Substitutions in a minibinder against a Reinekea 3D domain-containing protein

A leucine on a loop of the target, a 3D domain-containing protein from Reinekea, meets both interface helices of the starting 77-residue minibinder. All structures and effects on binding described here are a model's estimates, not measurements.

Target sequence, possibly a single domain: MNIRLINIIAFMLVATQSCASNAQLNSACSTNWKITGYYTPVESEYNGKNATITVTGIGTLSFNQSFLKDVKMEGWGKTRHDWYLGYYGQRWHKSNKPLNALGQALVIGTAATDHKYIGSGQQFYVNSSAELLQKQVFKAGDVGQKIRKKHVDIYTGEGSLAKIQTWELTGEGTICLI

Starting binder: RRRFPFLSEERFEYIALGAGSRNASGFFDDDDDFDDVEDFLDMILDMLLADLGLDDDDDFDKEDLLEEFRRYRREHQ

Here is the predicted structure of the unmutated complex.
């Protein structure tokens, strides 16, 4: 259920609410960004039919059919066994964590970006009407094949509330680099 | 001698074969996709090398690693 707030930088920019030194904010900010979200499905929240698959290194297992579809779409999903299922190389795989494109753990505060626009590891915040995004610092810690140019994809965490949050944050906004 | 000591075989396979449609949040029409997987792999490798502090290493040849990923994909598609 909970939106996770990650206070990675306790001392970022104490001095700068300075009203707004508009010149500073304008030089660090750009408009007309597409904002989307992605999340980790949690199988225990699904109902309906199961399907059988083979998981590399484990064997044949059964999972909710709709969950399997969502895993392919979102990358990783938390199974009824409390480990994570992913699909790549035309095979199903187990992980102890949901993973970014480099095989590192996905955590709240992660965003997928086009590194020509927001470089790897760059921190930023999003000005938009979405309440979820306000006063949050994000880090460009992932990439996606469809995430190009002025597009950021925000990781919202695990489960159905995280899924709803991907819809609530979707829209347009302004990105300000930190 | 195809191993890179900073990548386990498992991580190498994940990066090589995971490149593709992992972020399918297609609520908006988006014409700006990467045209092919090779351009996307190049960006992933830039991210990897920056993360490891190898992006300015004159002794490291990114193109060798990229070609190994390409070869692995061709052999395992």
């Amino acid at each position: 259920m909970n939106i996770r707030l990650i206070n990675i930088i306790a001392f970022m920019l104490v001095a700068t609410q300075s009203c707004a030194s508009n010149a500073q904010l304008n030089s660090a900010c750009s408009t007309n960004w597409k904002i989307t979200g992605y999340y980790t499905p949690v199988e225990s929240e699904y109902n309906g039919k199961n399907a059988t698959i083979t998981v590399t290194g484990i064997g044949t297992l059964s999972f909710n059919q709709s969950f399997l579809k969502d895993v392919k779409m979102e990358g990783w999903g938390k199974t009824r066994h409390d480990w994570y299922l992913g699909y790549y190389g035309q095979r199903w795989h187990k992980s102890n964590k949901p993973l970014n494109a480099l095989g590192q753990a996905l955590v709240i505060g992660t965003a997928a970006t086009d590194h020509k626009y927001i470089g790897s590891g760059q921190q930023f915040y999003v000005n938009s009407s979405a309440e979820l995004l306000q006063k949050q610092v994000f880090k460009a810690g992932d990439v996606g094949q469809k995430i190009r140019k002025k597009h950021v994809d925000i990781y919202t965490g695990e489960g159905s509330l995280a899924k709803i949050q991907t819809w609530e944050l979707t829209g347009e906004g302004t990105i300000c680099l930190i | 001698r195809r191993r890179f000591p900073f990548l386990s075989e498992e991580r190498f396979e994940y990066i090589a074969l995971g490149a593709g449609s992992r972020n399918a949040s297609g609520f908006f029409d988006d014409d700006d996709d990467f045209d092919d997987v090779e351009d996307f792999l190049d960006m992933i490798l830039d991210m990897l090398l920056a993360d490891l502090g190898l992006d300015d290493d004159d002794d490291f040849d990114k193109e060798d690693l990229l070609e190994e990923f390409r070869r692995y994909r061709r052999e395992h598609q």

This leucine, Leu102, contacts Arg11, Tyr14 and Ile15 in the binder's first helix and Met47 and Leu48 in its second. Each variant is compared with the parent sequence, the best design up to that point.

The S21A, F28I, M43N variant is built from the starting binder and is predicted to bind neither more nor less strongly. Binder Asn43 keeps methionine's contacts with target His115 and Val143 and adds a hydrogen bond to the His115 backbone, while Ala21 and Ile28 make no lasting contact. The binder repositions and gains salt bridges to target Arg148, without net benefit. The parent sequence is retained.

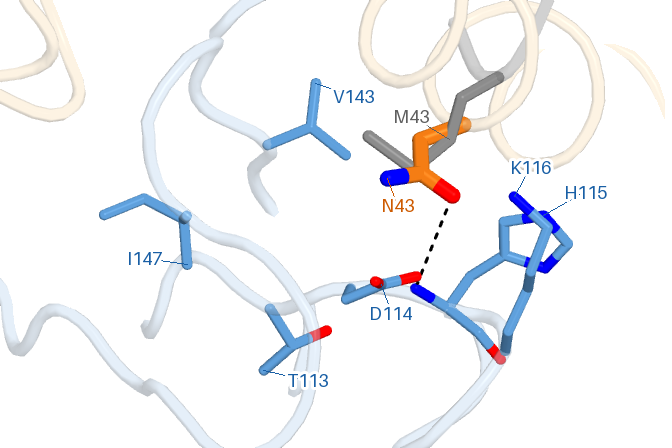
M43N near target His115 and Val143, with the old side chain gray, the new one orange and target residues blue. Each close-up shows one of several predicted models, with close polar atoms joined by dashes; the text follows the consensus of the predictions, so the two can differ.

When A19G, M43N and M47L are modeled, the complex is stabilized. Binder Asn43 hydrogen-bonds to both the backbone and side chain of target His115. Leu47 gives up His115 but stays against target Leu102 and Gly141 to Val143, adding a backbone hydrogen bond to Ser120. The binder resettles, with Asn23 and Ala24 of its loop bonding backbone to backbone with target Lys72, perhaps helped by the flexibility of Gly19. No substitution can be credited alone, and all three enter the new parent sequence.

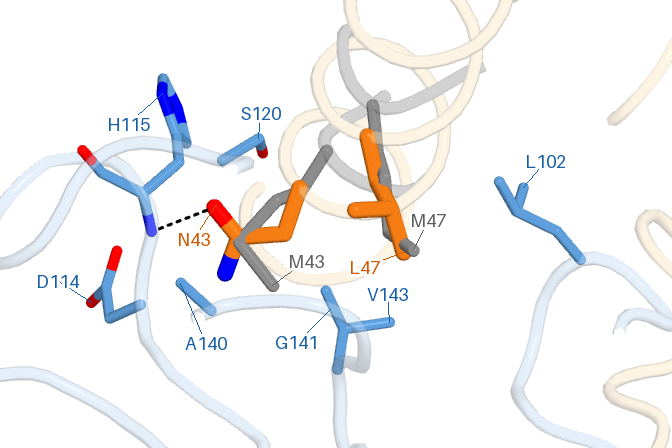
M47L and M43N among target Leu102, His115, Ser120 and Val143.

With G19F and N23F, predicted binding drops sharply. Binder Phe19 lies against target Asn100, Ala101 and Asp142, while Phe23 moves to Gly144 and Gln145, abandoning asparagine's backbone bonds to Lys72 and Met73. Binder Arg22 also leaves target Tyr38 and Asp153. The bulky rings appear to pull the loop out of place, and the variant is dropped.

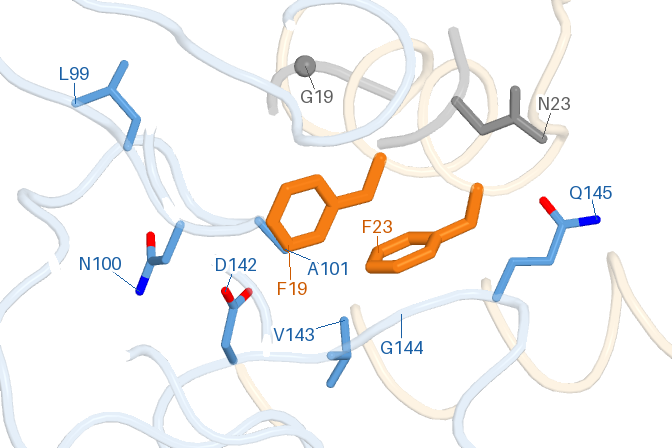
N23F and G19F near target Ala101, Gly144 and Gln145, with the old binder superimposed on the new pose.

The R22N, A24Y, F28S variant is expected to match the parent sequence, which remains in place. Binder Asn22 still touches target Tyr38 but lacks arginine's salt bridges to Asp142 and Asp153. Tyr24 only grazes target Met73, Ser28 leaves Gln145, and the backbone bonds to Lys72 disappear. The contacts do not explain the tolerance, but these interactions seem individually dispensable.

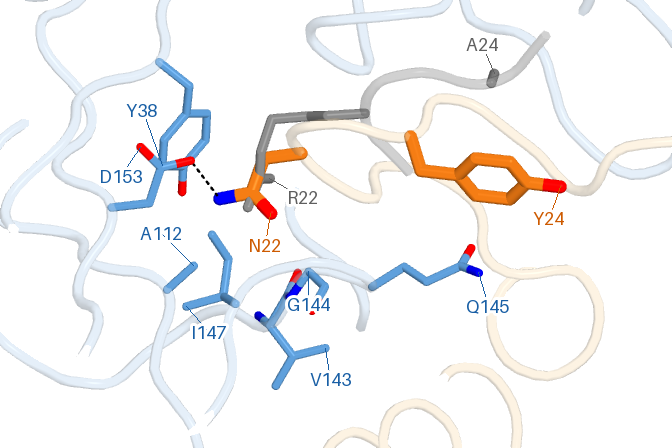
R22N and A24Y near target Tyr38, Gln145 and Asp153.

Modeling N23D with D29Y leaves the stability of the complex essentially unaffected. Binder Asp23, similar in shape to asparagine, preserves the backbone bonds to target Lys72 and Met73 and adds a salt bridge to Lys146, which Tyr29 brushes. Surface charge pairs often contribute little because water competes for them. Neither substitution is kept.

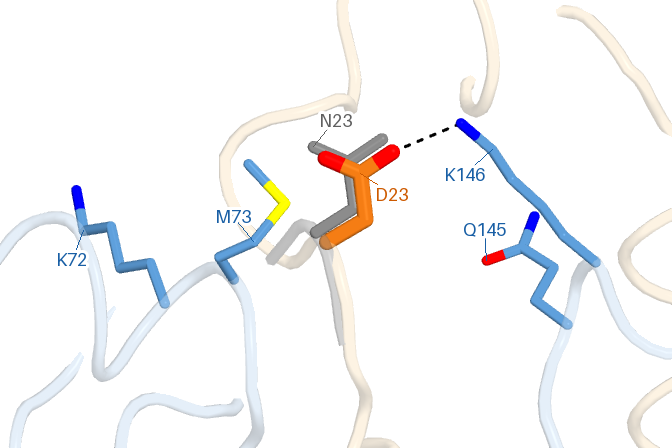
N23D beside target Lys72, Met73 and Lys146.

With L47F and D51H, binding falls steeply in the model. Binder Phe47 reaches more of the target, including Thr113, His115 and Ala140, but loses the backbone bond to Ser120. His51 still bonds to target Gln104, yet both it and binder Leu48 lose contact with Leu102. The larger ring may wedge the helix away from that leucine. The variant is discarded.

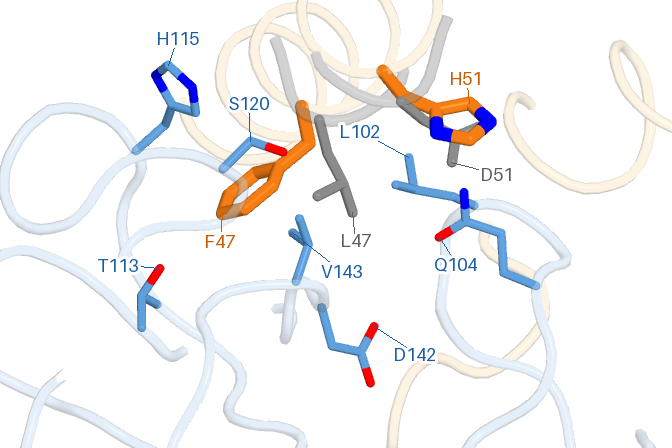
L47F and D51H near target Leu102, Gln104, His115 and Ser120.

The G19S, Q77R variant is predicted to be a weaker binder than the parent sequence and is not adopted. Binder residue 19 drifts from target Tyr88, Asn100 and Ala101 toward Gln145, and Ser21 displaces Arg22 at target Tyr38 and Asp153. Since the terminal Arg77 only skims target Gln90, as glutamine did, losing glycine's backbone freedom is the likelier cause.

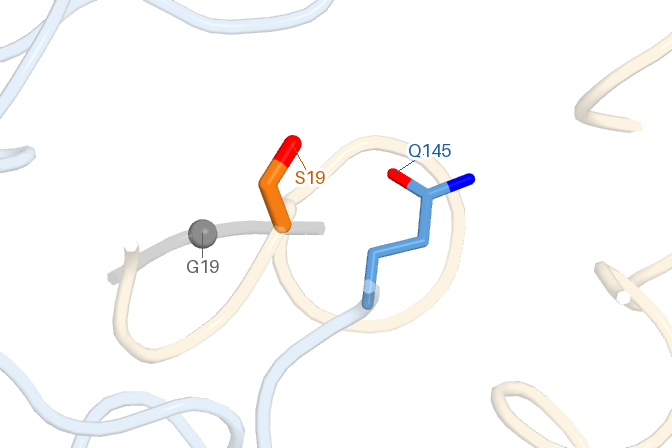
G19S near target Gln145, with the old binder superimposed on the new pose.

When L17T, D42E and L48M are modeled, the complex is strongly destabilized. Binder Thr17 and Met48 keep their respective target partners, Gly89 and Leu102. Glu42 trades a hydrogen bond with target His115 for a salt bridge with Lys116, and binder Asp51 slips off Leu102. These modest changes do not account for so large a loss. None is carried forward.

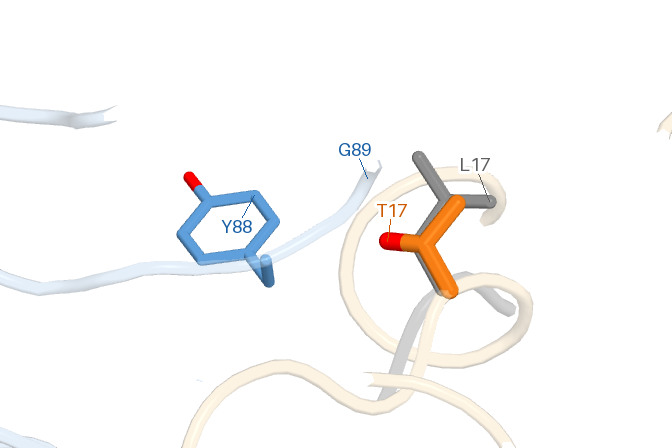
L17T beside target Tyr88 and Gly89.

With I15R, D36N and D46M, predicted binding drops greatly, and the variant is set aside. The model cannot place the binder reliably, so only the former contacts are informative. Binder Ile15 covered target Leu102, Asp36 paired with Arg148, and Asp46 hydrogen-bonded to His115. Putting a charge against leucine or removing either acidic partner could be responsible.

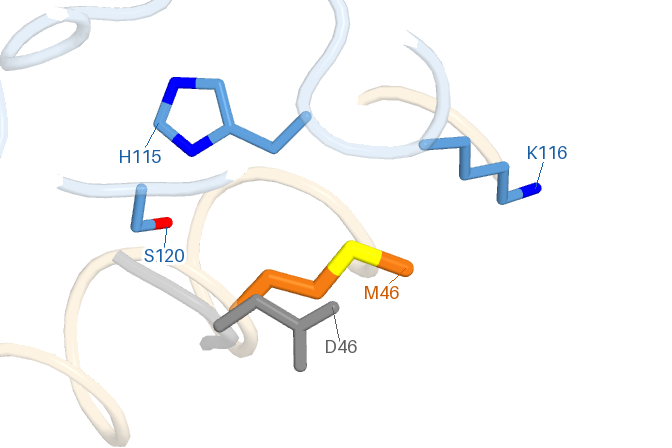
D46M near target His115, Lys116 and Ser120.

The Y14V, R22I variant is computed to be a far weaker binder. Binder Tyr14 lay among target Trp76, Tyr88 and Leu99 to Gly103, hydrogen-bonding to Trp76 and the Asn100 backbone, whereas valine reaches only Gly103. Ile22 forms no salt bridges, and the loop's backbone bonds to target Lys72 and Met73 vanish. Because an earlier variant tolerated losing Arg22, suspicion falls mainly on the missing tyrosine. The parent sequence stands.

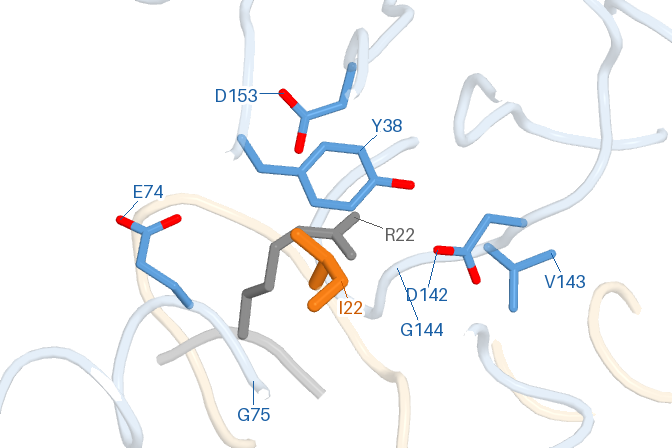
R22I near target Tyr38, Glu74, Asp142 and Asp153.

Modeling Y14I, D29E and D39Q destabilizes the complex. Binder Ile14 touches target Tyr88 and Gly103 but cannot supply tyrosine's hydrogen bonds. Gln39 replaces salt bridges to target Lys116 and Arg148 with a hydrogen bond to Arg148, and Glu29 stays clear of the interface. Hydrophobicity alone seems insufficient at position 14, although the lost charge may also matter. The substitutions are not retained.

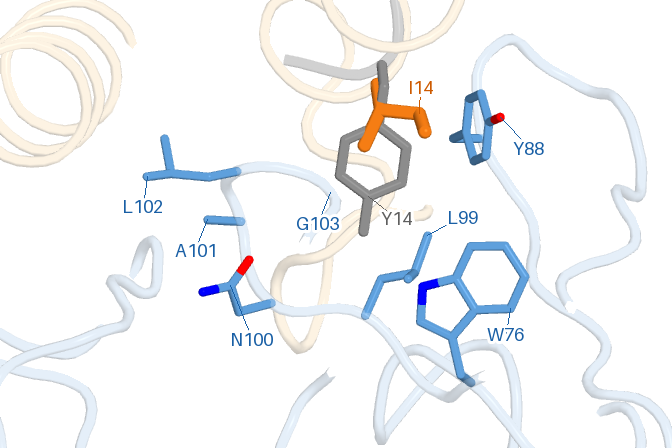
Y14I among target Trp76, Tyr88, Asn100 and Gly103.

With Y14R and I44H, binding drops sharply according to the model, which finds no dependable arrangement of the complex. Arginine replaces the binder's ring beside target Trp76 and Tyr88, and histidine replaces an isoleucine that rested on target Ala101 and Val143. Both put polar groups on largely nonpolar surfaces, plausibly at a cost in lost hydration. The variant is dropped.

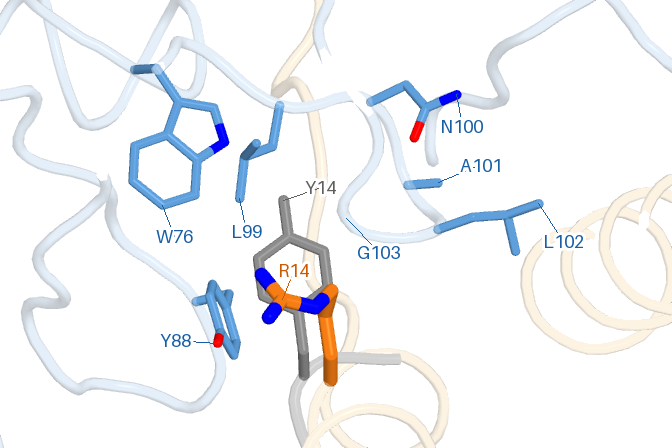
Y14R near target Trp76, Tyr88 and Leu102.

The D42Q, D46G, D51I variant is expected to bind much more weakly than the parent sequence, which is kept. Binder Gln42 and Gly46 lose the aspartates' hydrogen bonds to target His115. Ile51 touches target Leu102 and Gln104 but cannot hydrogen-bond through its side chain. This suggests that the second helix relies on its polar contacts, though glycine may also weaken the helix itself.

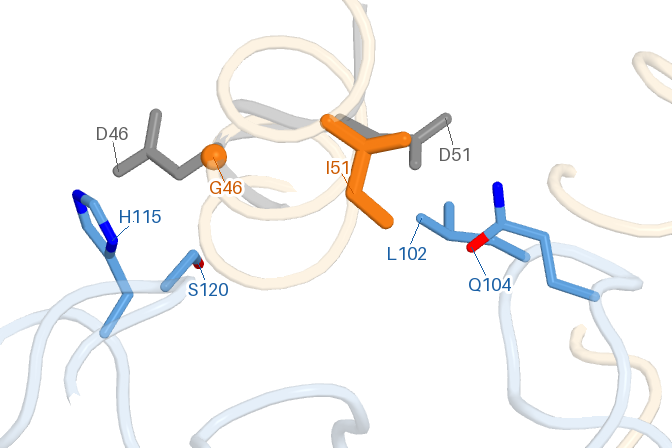
D51I and D46G near target Leu102, Gln104, His115 and Ser120.

When R22E, I44L and L48Q are modeled, the complex is greatly destabilized. Binder Glu22 brings a negative charge close to target Asp153, formerly a salt-bridge partner, and the loop's backbone bonds to Lys72 and Met73 are lost. Leu44 preserves isoleucine's contacts, while Gln48 sets a polar amide against target Leu102. Repulsion and poorer hydrophobic packing may both contribute. The variant goes no further.

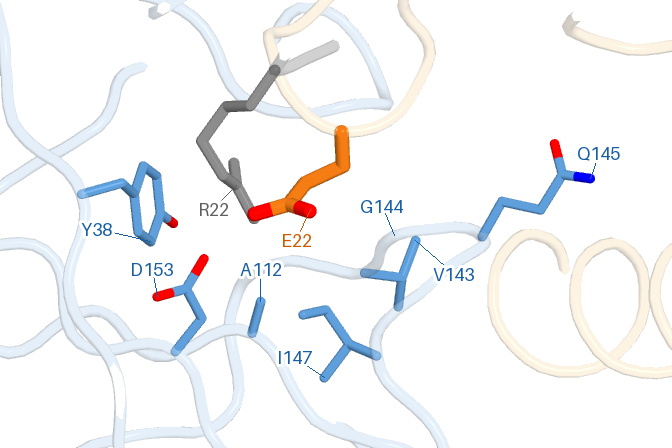
R22E near target Tyr38, Val143 and Asp153.

With S21T and A50Y, predicted binding rises. Serine only grazed target Lys72 and Gly75, whereas binder Thr21 rests on Ala101 and hydrogen-bonds to Gln145, suiting its combination of methyl and hydroxyl groups. Tyr50 covers target Ser120 and Gly121, whose small size presumably leaves room for a ring. Binder Arg22 trades its salt bridge with target Asp142 for one with Glu74, and Ala24 releases Lys72. The substitutions are not tested separately, and both are kept.

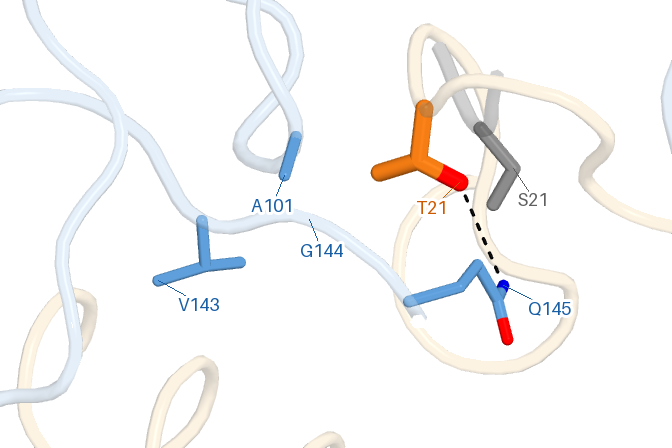
S21T beside target Ala101, Val143 and Gln145.

This variant is the best overall. It carries A19G, S21T, M43N, M47L and A50Y, has a confidently modeled interface, and is predicted to bind far better than the starting design.

Final binder: RRRFPFLSEERFEYIALGGGTRNASGFFDDDDDFDDVEDFLDNILDLLLYDLGLDDDDDFDKEDLLEEFRRYRREHQ

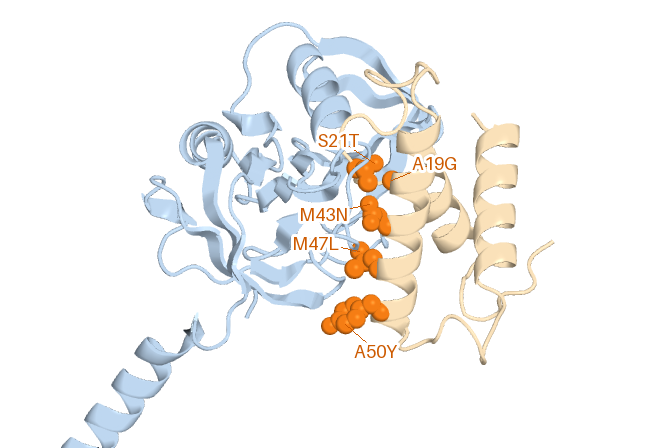
The final complex, with the target pale blue, the binder pale orange and side chains that differ from the start shown as orange spheres.

Although grouped substitutions leave individual roles uncertain, the predictions favor a hydrogen-bonding aromatic at binder position 14, where tyrosine fits beside target Trp76 and Tyr88. They favor aliphatic side chains at binder positions 15, 44, 47 and 48 over the target patch formed by Ala101, Leu102 and Val143, with room for tyrosine at position 50. Around this core, binder Asp42, Asn43 and Asp46 suit target His115 and Ser120, Asp51 suits Gln104, and Asp36 and Asp39 face the basic Arg148. In the binder loop, the favored combination is Gly19, Thr21, arginine or asparagine at 22, and asparagine or aspartate at 23.

The predictions disfavor replacing binder Tyr14, putting polar groups on the hydrophobic patch, placing bulky rings at binder positions 19, 23 or 47, stripping the second helix of its aspartates, and bringing an acid near target Asp153.